Editing a nanobody against a BolA family protein

The target is a BolA family transcriptional regulator from a Legionellales bacterium.

Target sequence: MIDPRITALKDKLNSAFKPSFLDIIDDSHLHVGHAGAEDNKLHITIRIKAKALDNLKRIQQHKMIYSSMSKEIESHFHAISITIL

The binder is a nanobody of 125 residues, numbered sequentially along the chain rather than by an antibody scheme.

Starting design: DVQLVESGGGLVQPGGSLRLSCAASGRDISDDAVGWFRQAPGKAREFVVAILFDVRLFDAVSLEGRFTISRDNAKNTVYLQINSLRPEDTAVYYCASGRILDLSLLYRQSSYDYWGQGTLVTVSS

The two are predicted to dock like this:
């Protein structure tokens, strides 16, 4: 079963960026004992390709993605890695 | 020539509040991750909170209720407001900065390139 928080995040990123590729990988099982595990927060990897991110520097790409989901990060996710394709 | 200077520490009673500042010079930290770490007497230095862009990451949810982190990019400064201070908050508080884009690395001292000298917070009765 896919965690509902991941499904909601995927819907939000699809709406915000209309990506040609989007995959969200739940890495939480690989980080058992991670700080904040008591919070039931997730560790995820986002893989995304979108026109809105093309021709931007890496910092600006991350800034756009994190800004679009800052509340979700603070509430649900303890760690996020982003791969921009 | 890059310098981070913490200020705002001092002696405070339990239940009191302090606002710590981390002012940077020699480098614009607007796009850096800035983290606060603390070291209590006889203990290892530990992660408290970090900010990257407008995202805030705390060591534990209980700290979110008492600690507030913000940044003022025009002043090249990050602030840590500490409320409802407890004796266990007594520590030297250090700020650190680095070009870190992976949120999973914000907890790690080794991820940060620049460190301040620390400011002492003492909570007494």
């Amino acid at each position: 079963m896919i965690d509902p928080r991941i499904t909601a995040l995927k819907d939000k990123l699809n709406s915000a960026f209309k990506p040609s590729f989007l995959d969200i990988i739940d890495d939480s099982h690989l980080h058992v004992g991670h700080a904040g595990a008591e919070d039931n927060k997730l560790h995820i990897t986002i893989r995304i390709k979108a026109k809105a991110l093309d021709n931007l520097k890496r910092i600006q790409q991350h800034k756009m993605i994190y800004s679009s989901m800052s509340k979700e990060i603070e509430s649900h996710f303890h760690a996020i890695s982003i791969t921009i394709l | 020539d890059v310098q981070l200077v913490e200020s705002g520490g001092g002696l405070v009673q339990p239940g009191g509040s302090l606002r710590l500042s981390c002012a940077a010079s020699g480098r614009d930290i607007s796009d850096d991750a800035v983290g606060w770490f603390r070291q209590a007497p006889g203990k290892a230095r530990e992660f408290v909170v970090a900010i990257l862009f407008d995202v805030r990451l705390f060591d534990a949810v209980s700290l979110e209720g008492r600690f507030t982190i913000s940044r003022d990019n025009a002043k090249n400064t990050v602030y840590l407001q500490i409320n409802s201070l407890r004796p266990e908050d007594t520590a030297v508080y250090y700020c650190a900065s680095g070009r870190i884009l992976d949120l999973s690395l914000l907890y790690r001292q080794s991820s940060y390139d620049y460190w301040g000298q620390g400011t002492l917070v003492t909570v007494s009765s």

The site combines a helical surface of the target, running from R58 to E74, with the neighbouring strand from H78 to S81. The binder meets it mainly through its CDR2 and CDR3 loops, with help from CDR1. Every structure and outcome here is computed; none is measured. Each round edits the best design so far and is compared with it.

Round 1. The edits are F53Y/L101G/D102T/L103Y. In CDR2, F53 rests on target I59, H62, K63 and Y66. In CDR3, L101 lies against target R58, I59 and H62, D102 hydrogen-bonds to S81, and L103 touches Y66, I73 and I80. The variant is predicted to bind more weakly and is dropped. It has no reliable pose, so no edit can be singled out, though glycine removes a packing side chain and tyrosine may crowd the space around 103.

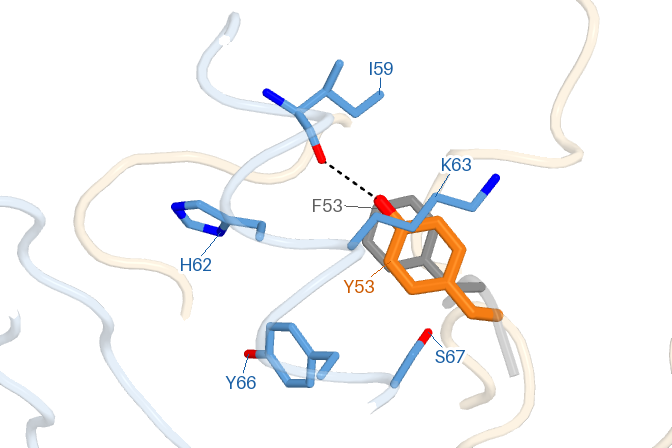
F53Y beside target I59, H62, K63 and Y66, with the old side chain gray, the new one orange and target residues blue. The close-ups each come from a single predicted structure, whose polar contacts are dashed; the discussion ignores those that don't recur across predictions.

Round 2. Next comes D31E/R56I/F58Y/L101G. Binder D31, in CDR1, forms a salt bridge with target K63, and R56 forms one with target E74. Binder F58 grazes target H78, while L101 covers the helix near H62. Predicted affinity is far lower, and the model cannot place the variant with confidence. Losing both the charge at 56 and the side chain at 101 is a plausible cause.

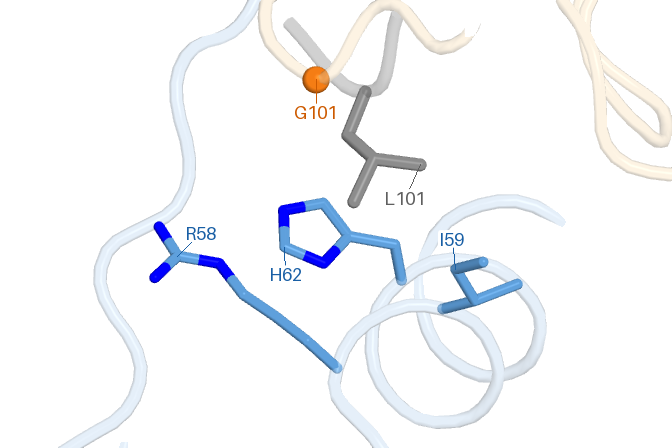
L101G near target R58, I59 and H62, with the variant laid onto the earlier design's pose.

Round 3. F53M/D54K/L57G/F58I falls entirely within CDR2. Beside F53 and its helical patch, D54 lightly touches target Y66, S67, S70 and E74, and binder L57 and F58 brush H78. Computed binding goes down sharply, with no dependable pose. Replacing the ring, reversing a charge and adding a flexible glycine may together unsettle the loop.

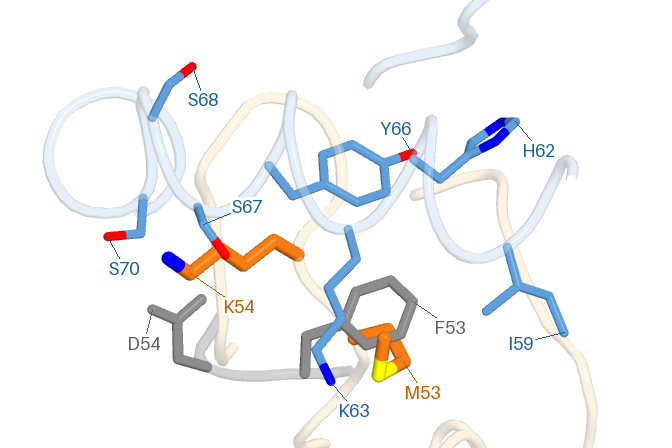
F53M and D54K near target H62, K63, Y66 and S70, with the variant laid onto the earlier design's pose.

Round 4. S104F enlarges a CDR3 serine that sits against target A79. Predicted affinity is essentially unchanged, so the starting design stays. The phenylalanine also rests on A79 and finds no new partner, suggesting that there is room here but little reward for hydrophobic bulk.

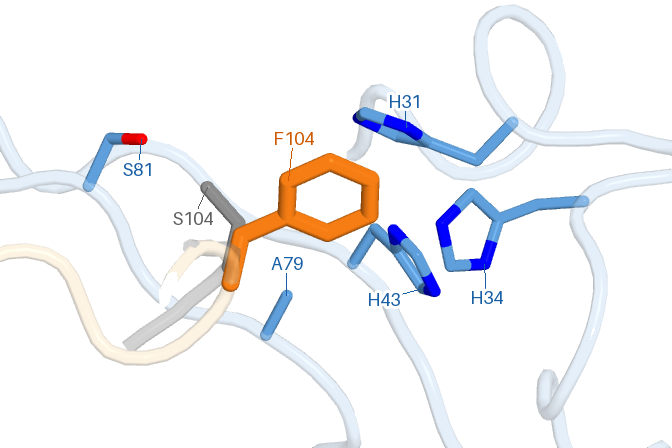
S104F with target H31, H34, H43, A79 and S81.

Round 5. The set is D54T/L101Y/S104D/Y107R. D54 has only glancing contacts around target S70, L101 covers target R58, I59 and H62, S104 meets A79, and Y107 lies on H78 and hydrogen-bonds to it. These edits are predicted to strengthen binding, and all are carried forward. T54 now hydrogen-bonds to S70, and R107 reaches the backbone of H78 while keeping the tyrosine's contacts. Y101 and D104 retain their predecessors' partners, although L103 loses its packing against Y66. The new hydrogen bonds may explain the gain, but the credit belongs to the set.

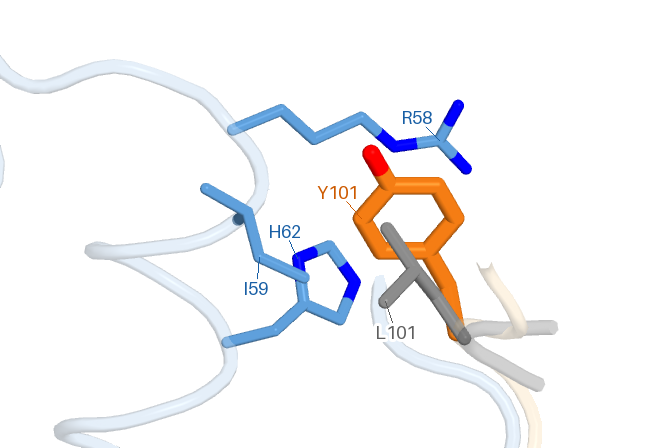
L101Y beside target R58, I59 and H62.

Round 6. L52Y/Y101F/D104T/R107G alters L52, which leans on target Y66, along with Y101 on the helix, D104 at A79 and R107 at H78. The result is predicted to bind much more weakly, and its pose is uncertain. Glycine cannot replace arginine's side-chain hydrogen bonds, and a tyrosine at 52 could crowd Y66. The effect of removing the hydroxyl at 101 cannot be separated from these.

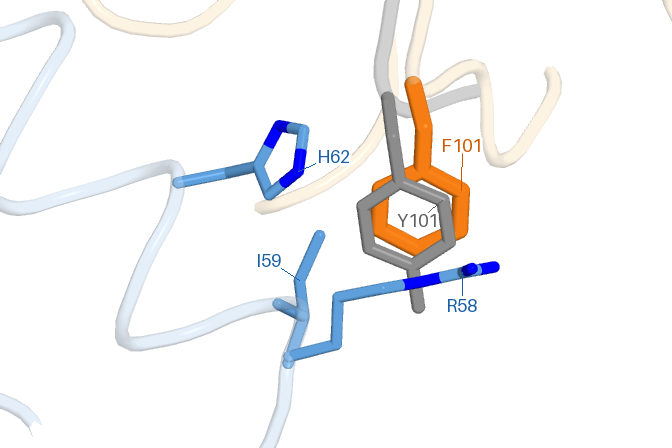
Y101F beside target R58, I59 and H62.

Round 7. F53W/D104M enlarges the ring that lies between target I59 and Y66 and replaces the aspartate next to A79. Computed binding goes down steeply, and no convincing pose emerges. Since position 104 accepted phenylalanine earlier, suspicion falls on tryptophan being too large for 53, though the pair does not prove it.

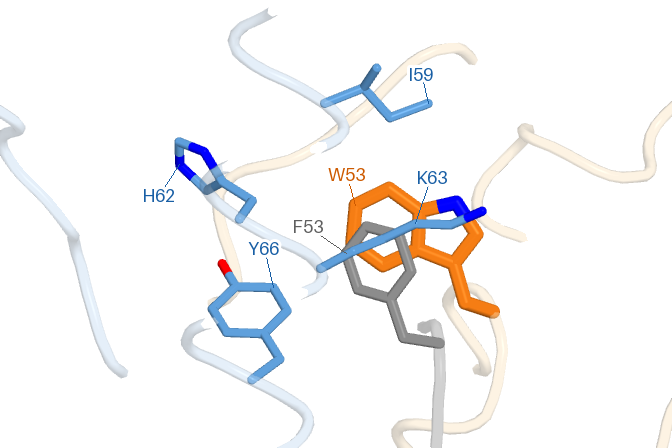
F53W with target I59, H62, K63 and Y66.

Round 8. Y101I replaces the tyrosine that covers target R58, I59 and H62 and hydrogen-bonds through its backbone to Y66. This edit is predicted to weaken binding. Isoleucine keeps the same partners, but neighbouring D102 stops packing against target S81. A smaller side chain that branches close to the backbone may cover the helix less well and shift the loop.

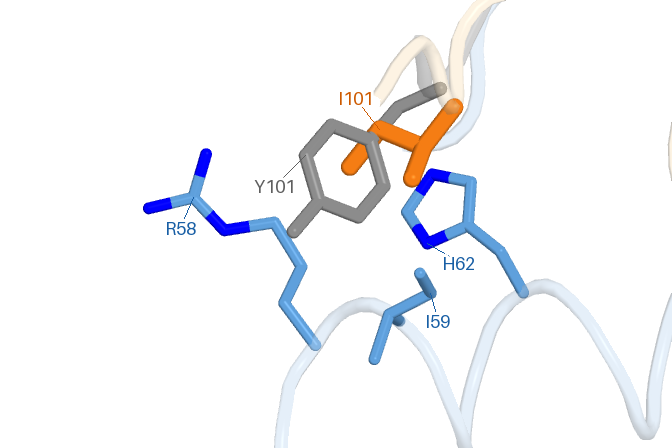
Y101I beside target R58, I59 and H62.

Round 9. R99D/R107A replaces CDR3 arginines, R99 lying against target I59 and R107 against H78. Predicted affinity is much lower, and the variant finds no trustworthy pose. Alanine is too short to reproduce the grip on H78, and aspartate would bring a negative charge near hydrophobic I59. Either could contribute.

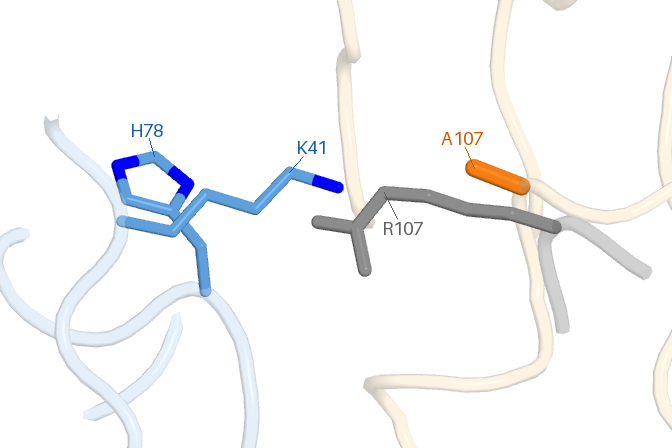
R107A with target K41 and H78.

Round 10. R99V changes only the arginine lying against target I59. The variant is predicted to bind more tightly and becomes the best design so far. Yet valine hardly reaches I59, and binder D31 also loses its packing there, so the contacts do not explain the gain. Removing a positive charge near the target's R58 and K63 might help, as might a change in loop shape.

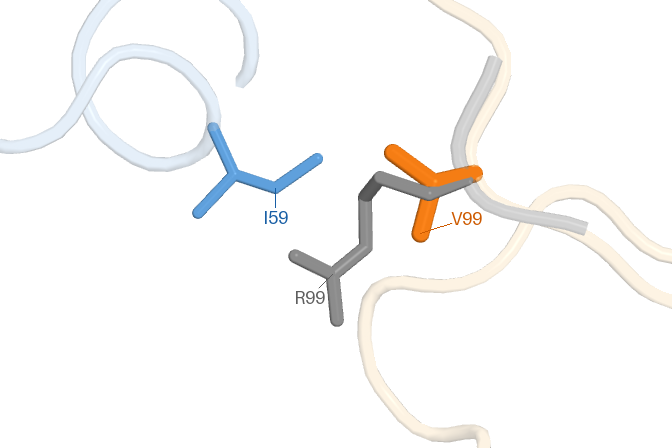
R99V next to target I59.

Round 11. In F58N/V99I/Y101N/D102P, binder F58 has no lasting target contact, V99 skims target I59, Y101 covers the helix and D102 rests on S81. Computed binding goes down a long way, leaving no reliable pose. Asparagine gives up the broad surface at 101, and proline restricts the backbone just where CDR3 meets the target strand, so the damage probably lies in that loop.

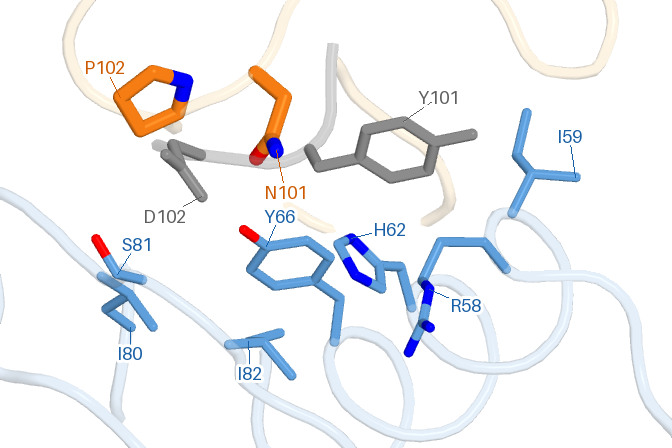
Y101N and D102P with target R58, I59, H62, Y66, I80 and S81.

Round 12. D102W/R107T changes the binder residues facing target S81 and H78. The pair is predicted to weaken binding greatly. Tryptophan still touches S81, but threonine makes no lasting contact with the target, and the backbone hydrogen bond between binder L103 and target I80 disappears. CDR3 seems to loosen from the strand, whether through added bulk at 102, lost reach at 107, or both.

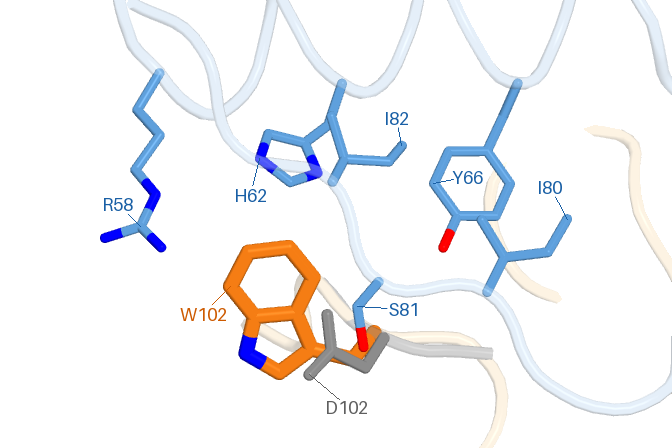
D102W among target R58, H62, Y66, I80 and S81.

Round 13. R56K/Y101L swaps the arginine paired with target E74 for lysine and restores the original leucine on the helix near H62. Predicted affinity is lower. K56 keeps the backbone hydrogen bond to E74 but loses the salt bridge, while L101 keeps the tyrosine's partners. Binder D31 and V99 gain packing against target I59, without making up the difference. The lost salt bridge is a likely cost, though the smaller residue at 101 may share the blame.

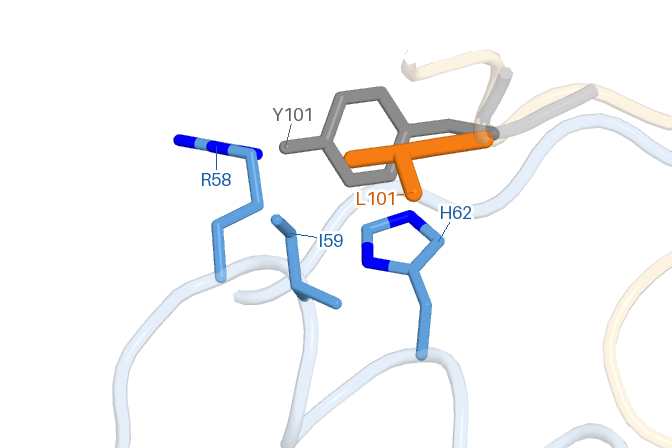
Y101L beside target R58, I59 and H62.

Round 14. F53Y, now tested alone, adds a hydroxyl to the ring resting on target I59, H62, K63 and Y66. The variant is predicted to bind more weakly. Tyrosine meets the same residues, but binder D31 loses a hydrogen bond to target Q60. The hydroxyl gains no evident partner and may nudge the nearby CDR1 out of position.

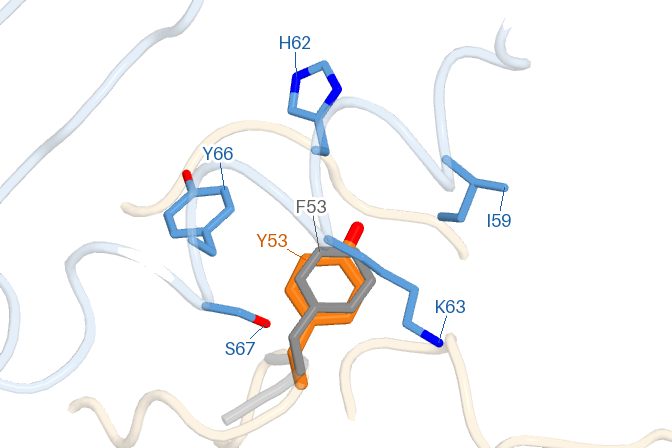
F53Y with target I59, H62, K63, Y66 and S67.

Round 15. F58N/D102Q replaces binder F58, which makes no lasting target contact, and D102, which rests on target S81. Computed binding goes up, and both edits are kept. N58 also stays clear of the target, and Q102 only brushes Y66, I80 and S81. Elsewhere, binder D31 gains packing against target I59, and L103 against I73. The benefit may be indirect, with the loops seating better, and cannot be assigned to either edit.

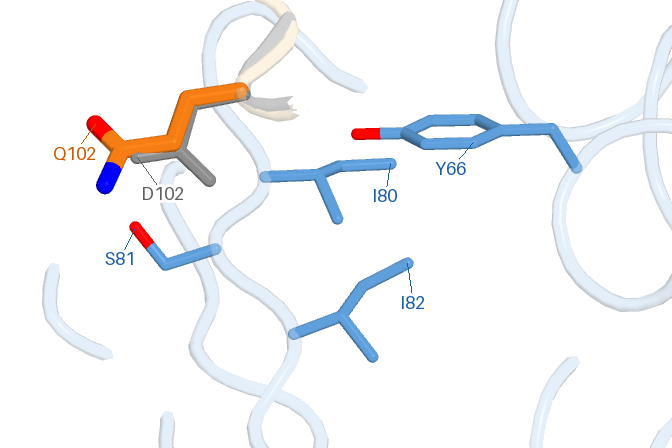
D102Q near target Y66, I80, S81 and I82.

Round 16. F53E puts a carboxylate in place of the ring on target I59, H62, K63 and Y66. Predicted affinity is far lower, and the model offers no confident placement. Although K63 could in principle pair with glutamate, this patch appears to need a nonpolar surface, and burying a charge is costly.

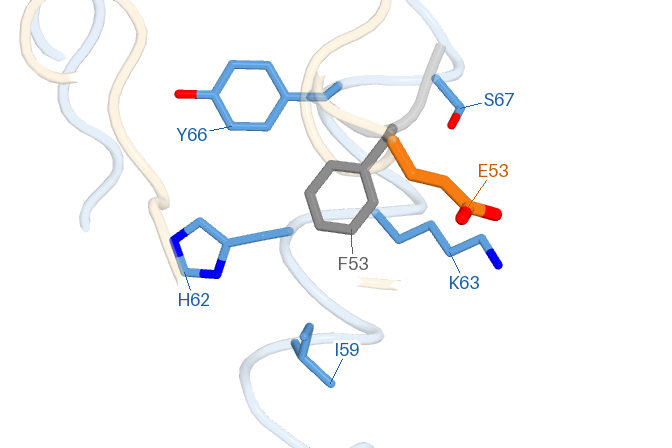
F53E near target I59, H62, K63 and Y66, with the variant laid onto the earlier design's pose.

Round 17. V55T changes a CDR2 valine nestled against target Y66, S70 and I73. The edit is predicted to weaken binding. Threonine keeps only the contact with I73. Because the side chains are nearly alike in shape, the likely cause is a hydroxyl sitting where a methyl group packed better.

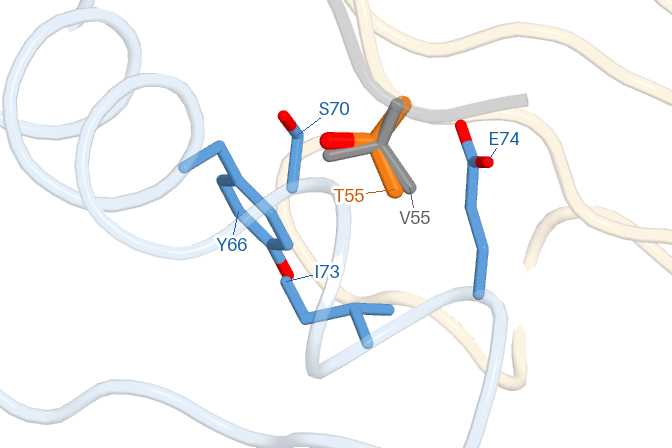
V55T with target Y66, S70, I73 and E74.

Round 18. The edits are D59N/Y101W/L103W/R107Q. Binder D59 grazes target H78, Y101 covers the helix, and R107 holds H78. L103 lies against target I73, A79 and I80, with backbone hydrogen bonds to Y66 and I80. The variant is predicted to bind far more weakly and has no dependable pose. The tryptophans may overfill the interface, particularly between helix and strand, while glutamine lacks arginine's reach.

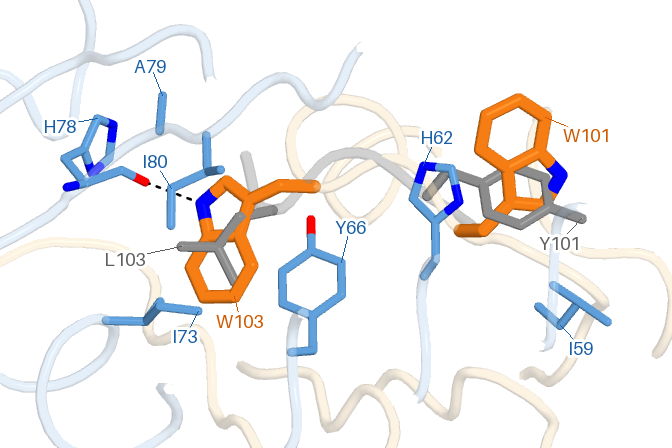
L103W and Y101W with target I59, H62, Y66, I73, A79 and I80.

The best design overall comes from round 15 and carries D54T/F58N/R99V/L101Y/D102Q/S104D/Y107R. Its predicted affinity is far higher than that of the start, although confidence in the modelled interface is only moderate.

Final design: DVQLVESGGGLVQPGGSLRLSCAASGRDISDDAVGWFRQAPGKAREFVVAILFTVRLNDAVSLEGRFTISRDNAKNTVYLQINSLRPEDTAVYYCASGVIYQLDLLRRQSSYDYWGQGTLVTVSS

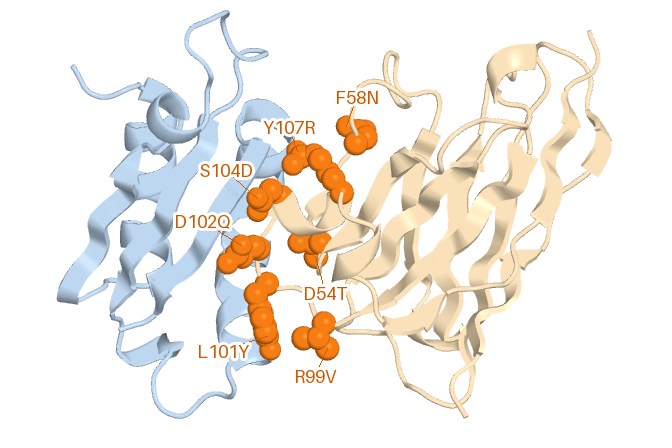
The final complex, with the target pale blue, the binder pale orange and side chains that differ from the start as orange spheres.

On the target's helical surface, the predictions favor closely fitted, largely nonpolar side chains. Binder position 53 prefers phenylalanine against I59, H62, K63 and Y66, where an added hydroxyl or a negative charge does harm. Position 55 prefers valine to threonine, and 101 prefers tyrosine to isoleucine. Leucines remain at 52, against target Y66, and at 103, between helix and strand, though their replacements were tried only in combinations.

Around this core, the favored design has polar anchors: binder D31 to target Q60 and K63, T54 to S70, R56 to E74, and the long R107 to H78. Valine is preferred to arginine at 99, asparagine at 58 and glutamine at 102 help as a pair, and extra bulk at 104 brings no evident gain. On mostly combined evidence, the predictions advise against shortening 107, placing glycine at 101, or putting tryptophan at 53, 102 or 103, and they favor preserving the backbone hydrogen bond between binder L103 and target I80.